Mutations in a minibinder against conjugal transfer protein TraD

The binder covers a long helical surface of TraD from Pseudomonadota, rich in arginine at one end and lined with aliphatic side chains and glycines further along. It also meets a loop near the C terminus of the target sequence. Structures and binding outcomes alike are computed, not measured.

Target sequence: MRAWQVKRRERTRQLIELGGLVAKADLIELTGDDRAVILGLLVEAAAKLRGETREQQLLLWRRRGKRAFEDSPAPGSNGIFTSTV

Starting binder, 92 residues: SSFMEKFEAFVESLVADVVAAGGDTEKIRRIVEKYRDELLELGGSEEELDELYDALLDGVDYSRAEGFNARQFAIIIRVAAYAFLFDVLIDN

This is the structural model for those sequences.
């Protein structure tokens, strides 16, 4: 595999992982896929990270994110992978 | 633009087929081959058929590891397809 092909595949994987966070947080369903609402919540989060409580906010969000990862369904337990046989 | 409309129609049709395949790698290989002429017409190359297959499988692998349901799987396949195909068009 050529070097540029490796870079492209890595970028695609990175975008998949970012999209996975949005999917795991259920933001598309919760907002009715309202792009202005989704951008608004991100802008507000970024504003908190520019403030004096940045480090405290990062610690809190890291804890919540770790908990969300731990609550994920077991691999292969949803209908998509049980129905692919 | 007309080109972008054609590109979006191609990607959404591909995504729908892969989501319906439900992670079946042999079906996904056939789906990628089905879209050979469309990829080439939009400026892609023969080598990029195999790379597209790998990108879709990366999406399947990620979704399996996360335990995603069908709705979440569709989101991931759309991300994989758009990310790869848009990057191909920009790079070529």
């Amino acid at each position: 595999m050529r070097a540029w092909q490796v870079k492209r595949r890595e970028r695609t994987r990175q975008l998949i992982e970012l999209g996975g966070l949005v999917a795991k947080a259920d933001l598309i369903e919760l907002t009715g896929d309202d792009r202005a609402v989704i951008l608004g919540l991100l802008v507000e989060a970024a504003a908190k990270l520019r403030g004096e409580t940045r480090e405290q906010q990062l610690l809190l969000w890291r804890r919540r994110g770790k908990r969300a990862f731990e609550d994920s369904p077991a691999p292969g337990s949803n209908g998509i992978f049980t129905s692919t046989v | 633009s007309s080109f972008m409309e054609k590109f979006e129609a191609f990607v959404e049709s591909l995504v729908a087929d892969v989501v319906a395949a439900g992670g079946d790698t042999e079906k996904i290989r056939r789906i990628v081959e089905k879209y050979r002429d469309e990829l080439l017409e939009l400026g892609g190359s023969e080598e990029e058929l195999d790379e597209l297959y790998d990108a879709l499988l990366d999406g399947v692998d990620y979704s399996r590891a996360e335990g995603f349901n069908a709705r979440q799987f569709a989101i991931i396949i759309r991300v994989a397809a758009y990310a790869f195909l848009f990057d191909v068009l920009i790079d070529n």

The starting binder uses its third and fourth helices and adjoining loops. Glu47, Glu48, Glu51, Asp54, Asp58 and Asp91 form salt bridges with target arginines. Tyr62, Phe68, Ile75, Val79, Ala80 and Ala83 cover the stretch from target Thr12 to Ile28, while Ser63, Arg64 and Phe73 meet the target loop at Ile80 and Phe81. Residues belong to the binder unless identified as the target's. Each mutant is made from and compared with the running best, initially the starting design.

Mutant 1. Predicted binding to the target under Ala21Tyr + Ile76Gly is severely impaired. Ala21, in helix 1, has no stable target contact, and Ile76, in helix 4, only grazes target Ile16, Gly19 and Gly20. The mutant cannot be placed reliably on the target. Glycine may destabilize helix 4, or tyrosine may crowd the fold.

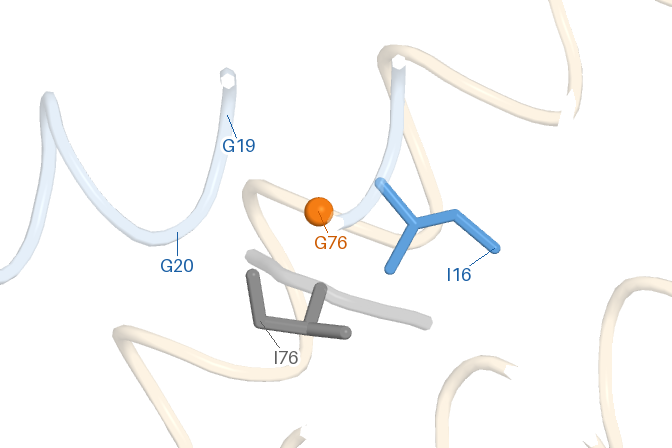
Ile76Gly near target Ile16, Gly19 and Gly20, with the old side chain in gray, the new residue in orange and target residues in blue. Here and below, any dashes link polar atoms that lie close in one sampled model; the text follows the consensus of the predictions, so the two can differ.

Mutant 2. The computed outcome of Glu51His + Ala65Leu is a large loss of binding. In helix 3, Glu51 hydrogen-bonds to target Gln5 and pairs with target Arg8, whereas Ala65 merely brushes target Pro75. No dependable complex emerges. Losing the negative charge beside an arginine is a plausible cause, although the mutations are not separated.

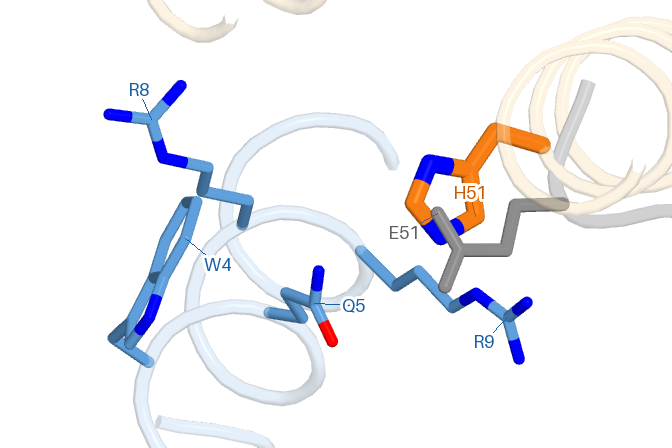
Glu51His beside target Trp4, Gln5, Arg8 and Arg9.

Mutant 3. After Ser63Phe + Arg64Ile, the binder is expected to hold the target far more loosely than the running best does. Both original residues, late in helix 3, rest against target Phe81. The mutant's placement is uncertain, but the bulk added at position 63 may leave too little room for that ring.

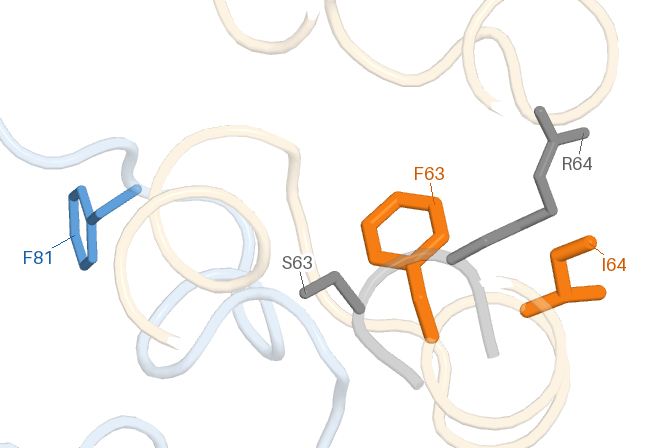
Ser63Phe + Arg64Ile beside target Phe81.

Mutant 4. Modelled binding under Tyr62Lys + Gly67Glu is impaired. Tyr62 lies across target Ile16, Glu17 and Gly20. Lysine keeps the first two and adds a salt bridge to target Glu17, while Glu67, in the loop after helix 3, hydrogen-bonds to the backbone of target Gly76. Asp58 stops packing against target Arg13. The new polar links apparently cannot replace the ring's broad surface or the glycine's flexibility.

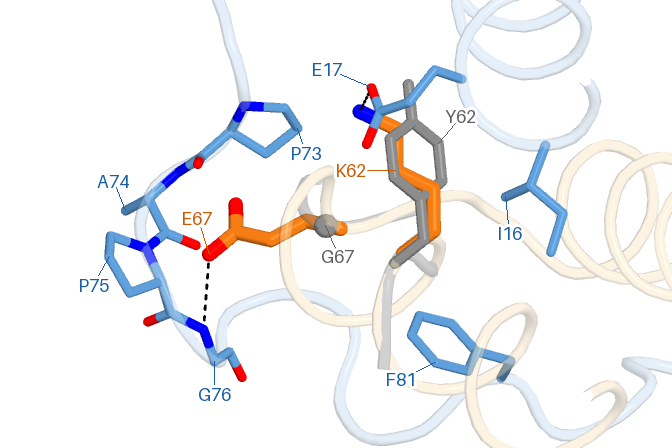
Tyr62Lys + Gly67Glu with target Ile16, Glu17, Pro73 to Gly76 and Phe81.

Mutant 5. The predicted outcome of Arg64Glu + Phe73Tyr is a loss of binding. Arg64 rests on target Phe81, but glutamate only skims target Pro75. In helix 4, Tyr73 loses the contact that phenylalanine makes with target Ile80. A weaker hold on the hydrophobic part of the target loop probably explains the loss.

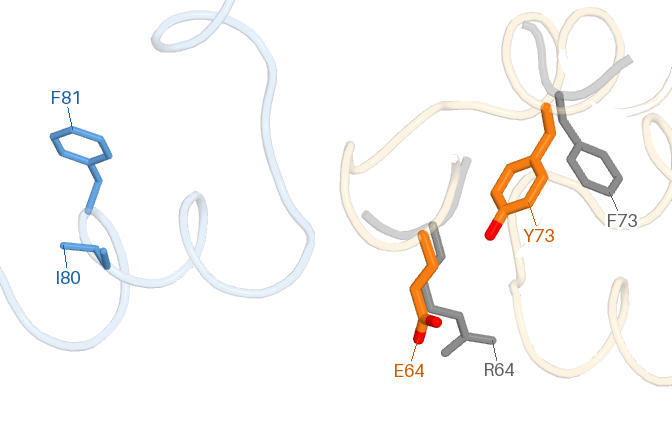
Arg64Glu + Phe73Tyr near target Ile80 and Phe81.

Mutant 6. After Glu8Tyr + Arg64Tyr + Arg71Gln + Phe73Tyr, the binder is predicted to hold the target more tightly than the running best does. Tyr64 keeps the contact with target Phe81, extends over target Pro75 and Gly76, and forms a backbone-to-backbone hydrogen bond with that glycine. Tyr73 now reaches both target Ile80 and Phe81. Gln71 gives up a salt bridge to target Glu29, and position 8 stays off the interface. Since Tyr73 also appears in mutant 5, Tyr64 is a likelier contributor, though it is not tested alone. All four mutations are carried forward.

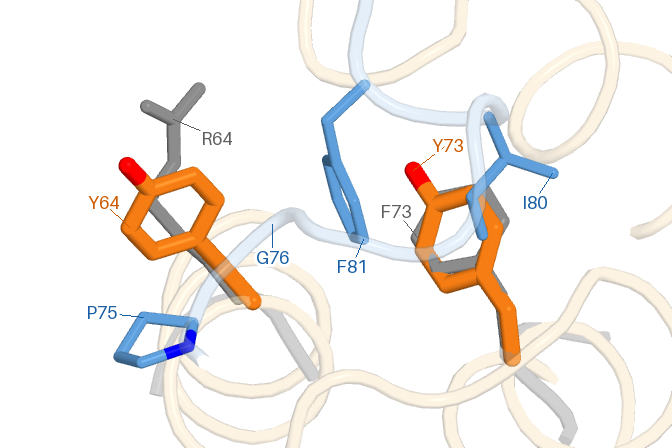
Arg64Tyr + Phe73Tyr with target Pro75, Gly76, Ile80 and Phe81.

Mutant 7. Computed binding under Glu47Asp + Ile75Val is impaired. Each side chain loses one carbon. Asp47 lacks the glutamate's salt bridge to target Arg2 and hydrogen bond to target Gln5, and Val75 retains target Ile28 but loses target Ala23. Reach appears to matter even when the chemistry is conserved.

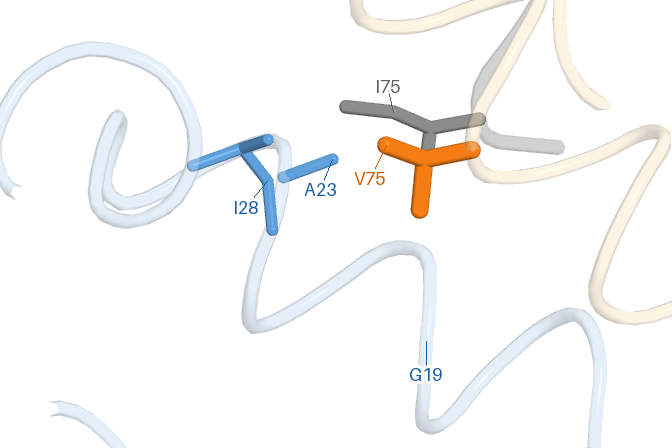
Ile75Val near target Gly19, Ala23 and Ile28.

Mutant 8. The modelled outcome of Glu51Lys + Asp58Ile + Tyr73Arg + Asp87Tyr is a large loss of binding. The three original acids pair with target Arg8, Arg9, Arg11 and Arg13, and Tyr73 covers target Ile80 and Phe81. No reliable bound arrangement is found. Removing acids and adding positive charges likely makes a poor match for this basic surface.

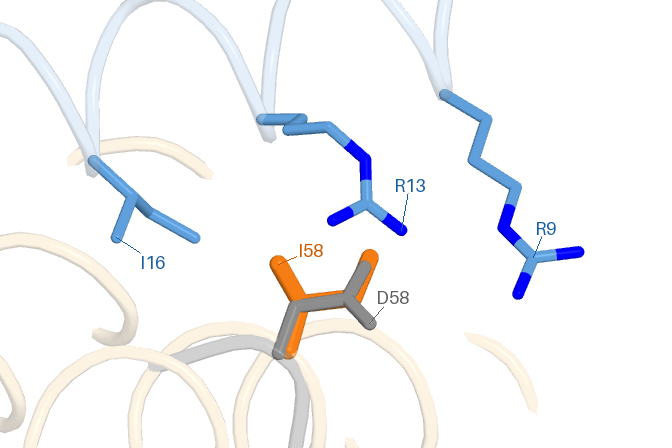
Asp58Ile near target Arg9, Arg13 and Ile16.

Mutant 9. After Phe3Leu + Asn69Ser + Tyr73Phe + Asp91Asn, the predicted hold on the target is about as tight as that of the running best. Phe73 still covers target Ile80 and Phe81, suggesting that the hydroxyl is dispensable. Ser69 has less contact with target Asn78, though Phe68 gains a backbone hydrogen bond there. Asn91 loses the salt bridge to target Arg8, and position 3 remains outside the interface. The running best is unchanged.

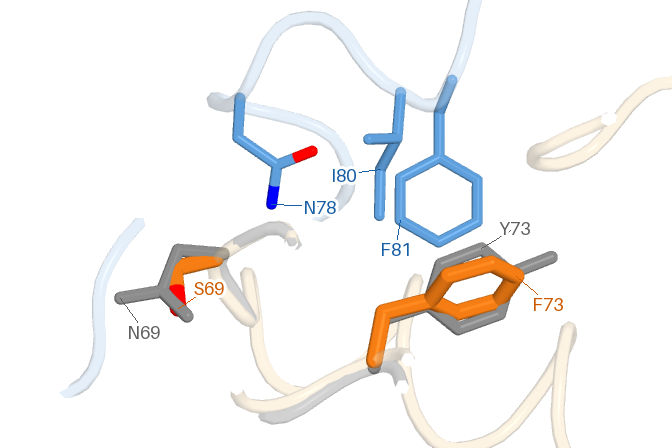
Asn69Ser + Tyr73Phe with target Asn78, Ile80 and Phe81.

Mutant 10. Expected binding under Glu48Ser + Phe68Gln is preserved. Ser48 drops a salt bridge to target Arg8, which has other acidic partners. Loop residue 68 trades packing against target Gly20 and Ala23 for a backbone hydrogen bond to target Asn78, and Ile75 also loses target Ala23. These contacts seem replaceable, but neither mutation is kept.

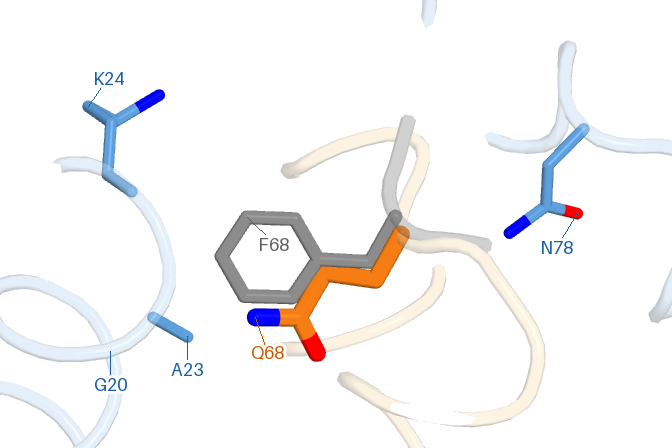
Phe68Gln near target Gly20, Ala23, Lys24 and Asn78.

Mutant 11. The computed outcome of Asp58Leu + Ala83Phe is no real change in binding. In helix 3, Leu58 loses the salt bridges to target Arg9 and Arg13 and instead lies against the former. In helix 4, Phe83 adds target Arg11 to its contacts with target Thr12 and Leu15. Extra packing may offset the lost charge pairing. The running best stays.

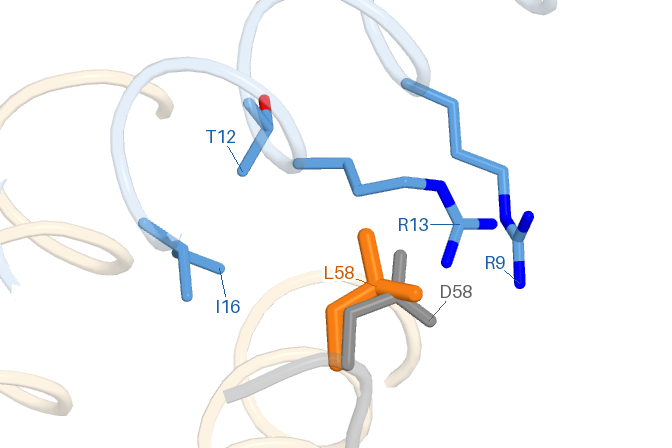
Asp58Leu with target Arg9, Thr12, Arg13 and Ile16.

Mutant 12. After Glu51Leu + Ser63Gly, the modelled binder holds the target far more loosely than the running best does. Leu51 loses the hydrogen bond to target Gln5 and the salt bridge to target Arg8, and Gly63 loses a marginal contact with target Phe81. Tyr62, Phe68 and Gln72 also shed packing on the target helix, so glycine may loosen the end of helix 3 and compound the missing charge.

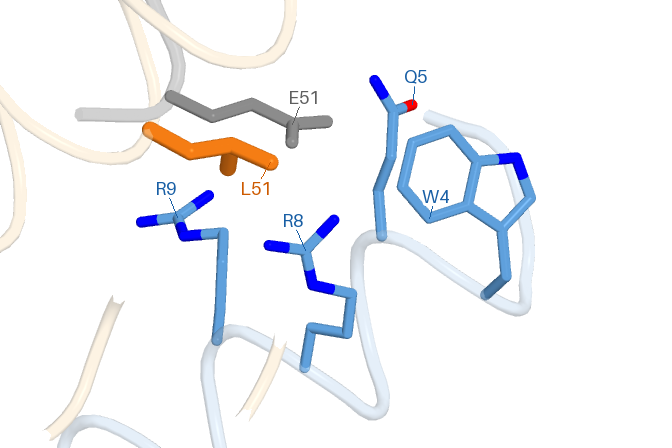
Glu51Leu beside target Trp4, Gln5, Arg8 and Arg9.

Mutant 13. Predicted binding under Ala55Gly + Asp58Gly is severely impaired. Ala55 has only light contact with target Thr12 and Ile16, while Asp58 pairs with target Arg9 and Arg13. Both glycines merely graze target Ile16. Because mutant 11 tolerates losing those salt bridges, the damage may come from leaving nothing in their place and weakening helix 3 with glycines a turn apart.

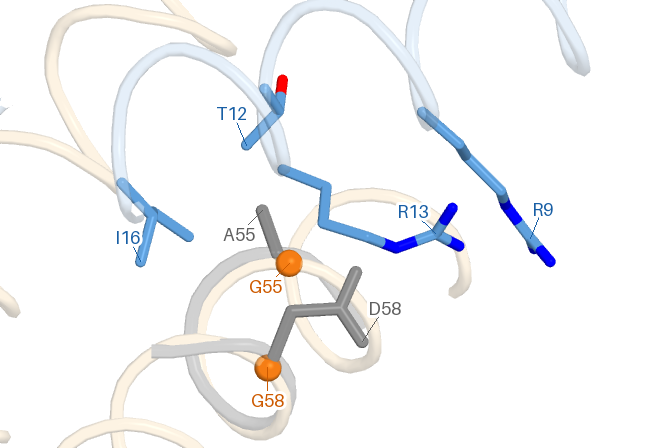
Ala55Gly + Asp58Gly with target Arg9, Thr12, Arg13 and Ile16.

Mutant 14. The expected outcome of Ala65Ile + Asp87Glu is a gain in binding. Ile65 brushes target Pro73 as well as target Pro75. Glu87, late in helix 4, keeps the packing against target Arg8 and the salt bridge to target Arg11. Elsewhere, Asp54 loses its salt bridge to target Arg9, and Arg78 approaches the like-charged target Arg35. The contacts do not explain the gain. Both mutations are carried forward.

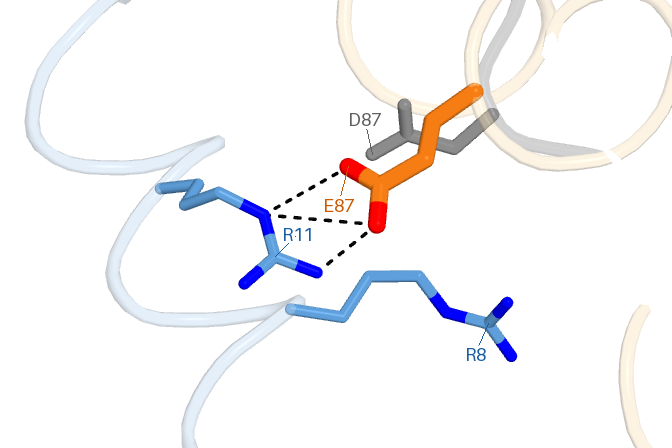
Asp87Glu beside target Arg8 and Arg11.

Mutant 15. After Leu39Phe + Phe86Tyr, the binder is computed to hold the target more tightly than the running best does. Neither position 39 in helix 2 nor position 86 in helix 4 makes a stable target contact before or after. Phe68 gains a backbone hydrogen bond to target Asn78. The effect is presumably indirect, perhaps through packing within the binder. This mutant becomes the running best.

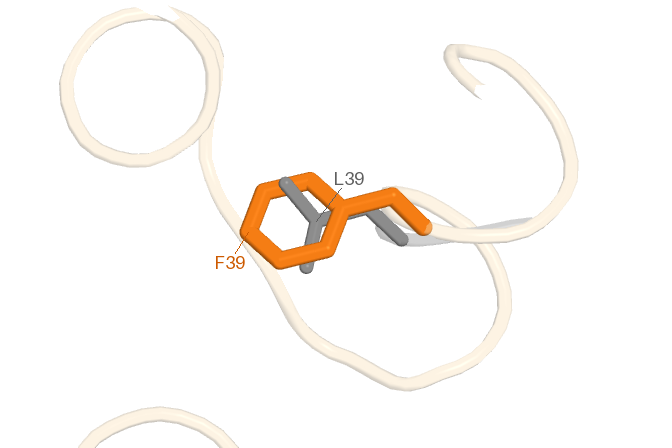
Leu39Phe, with no target residue near enough to be drawn.

Mutant 16. Modelled binding under Glu51Tyr + Glu66Ile + Ala70Glu + Val79Met is severely impaired. Glu51 and Glu66 pair with target Arg8 and Lys24 respectively, Ala70 skims target Ile80, and Val79 sits against target Leu15 and Ile16. The mutant has no trustworthy placement. Lost salt bridges, charge beside a hydrophobic residue and crowding by methionine could all contribute.

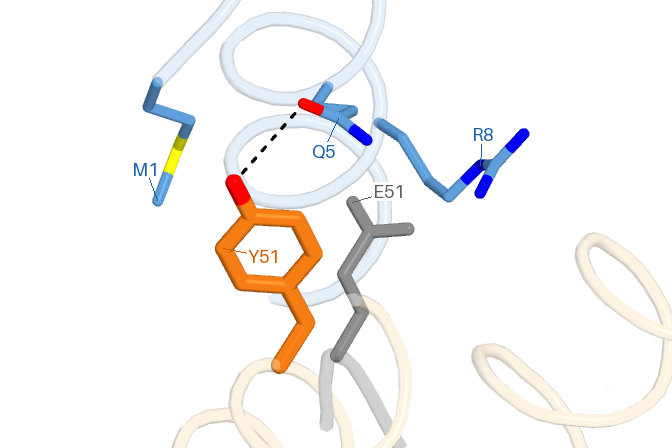
Glu51Tyr near target Met1, Gln5 and Arg8.

Mutant 17. The predicted outcome of Glu51Leu + Phe84Glu is a loss of binding. Leu51 lies against target Trp4, Gln5 and Arg8 but cannot form the salt bridge. Glu84 replaces ring packing against target Arg8 with a salt bridge and hydrogen-bonds to target Thr12. An acid supplied from helix 4 apparently does not make up for the original glutamate and ring together.

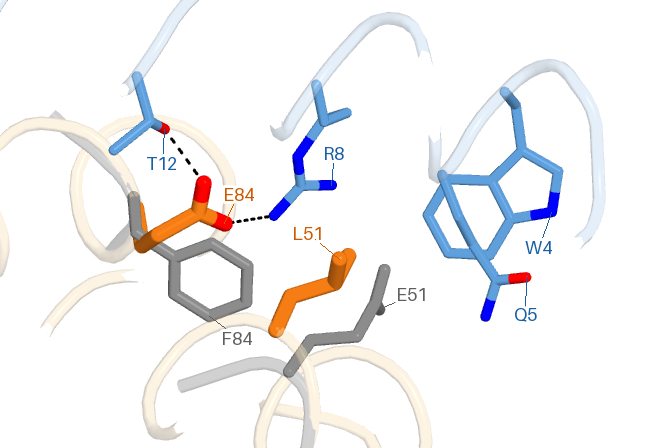
Glu51Leu + Phe84Glu with target Trp4, Gln5, Arg8 and Thr12.

Mutant 18. After Phe68Leu + Ile77Leu, the expected hold on the target is looser than that of the running best. Leu68 keeps the backbone hydrogen bond to target Asn78 but leaves target Gly20 and Ala23. Position 77, in helix 4, has no stable target contact either way. Mutant 10 tolerates losing the same packing, so the contacts alone do not explain this result.

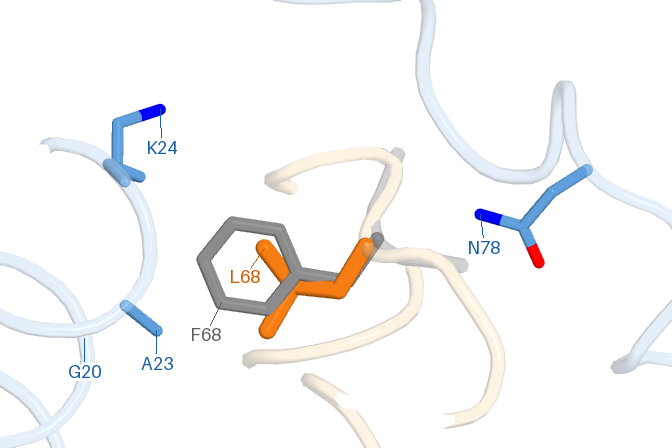
Phe68Leu near target Gly20, Ala23, Lys24 and Asn78.

Mutant 19. Computed binding under Phe68Tyr + Val79Ile is severely impaired. Tyr68 hydrogen-bonds to the backbone of target Gly20 and shifts from target Ala23 to Lys24. Ile79 keeps target Ile16 but exchanges target Leu15 for Gly19, and Gln72 stops packing against target Ala23. The larger side chains may disturb a close fit between the helices.

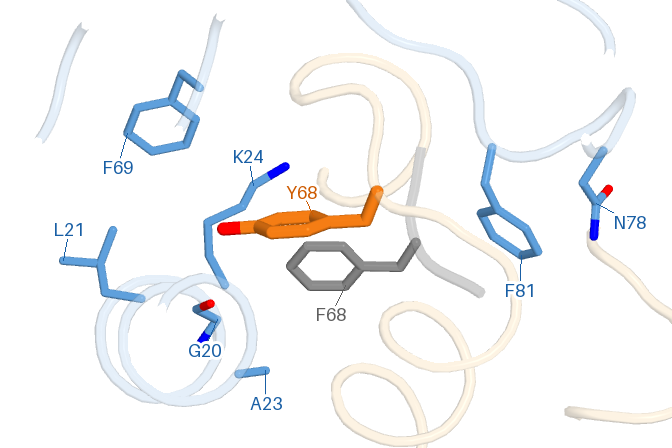
Phe68Tyr among target residues including Gly20, Leu21, Ala23 and Lys24.

The best design overall is mutant 15, which is predicted to bind far better than the start. It carries Glu8Tyr + Leu39Phe + Arg64Tyr + Ala65Ile + Arg71Gln + Phe73Tyr + Phe86Tyr + Asp87Glu.

Final sequence: SSFMEKFYAFVESLVADVVAAGGDTEKIRRIVEKYRDEFLELGGSEEELDELYDALLDGVDYSYIEGFNAQQYAIIIRVAAYAFLYEVLIDN

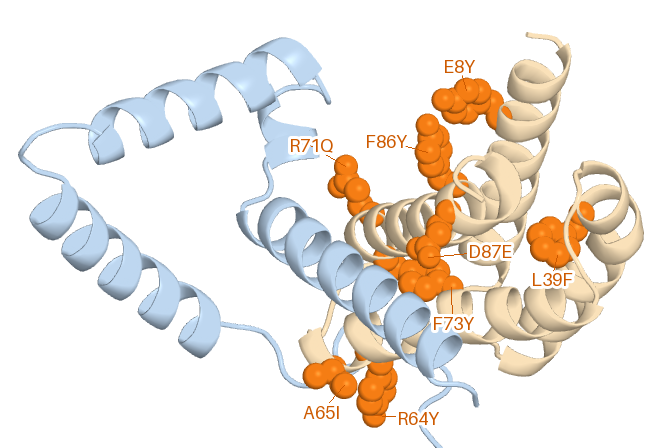
The final complex, with the target in pale blue, the binder in pale orange and side chains that differ from the start as orange spheres.

Mutations are always tested in combination, so the preferences of single positions are inferences. At the target's basic end, the predictions favor long acidic side chains: Glu47, Glu51 and Glu87, facing target Arg2, Arg8 and Arg11 respectively. Every mutant that replaces Glu51 has weaker predicted binding, whereas the acids at 48, 58 and 91 can be replaced in some combinations.

Along the middle of the target helix, the predictions favor closely fitted aromatic and aliphatic side chains, namely Tyr62, Phe68, Ile75 and Val79. At the target loop they favor Tyr64 and an aromatic ring at 73, which together cover target Pro75, Gly76, Ile80 and Phe81. They disfavor glycine within the interface helices, positive charge facing the target arginines, shorter side chains at 47 and 75, and added bulk at 63, 68 and 79.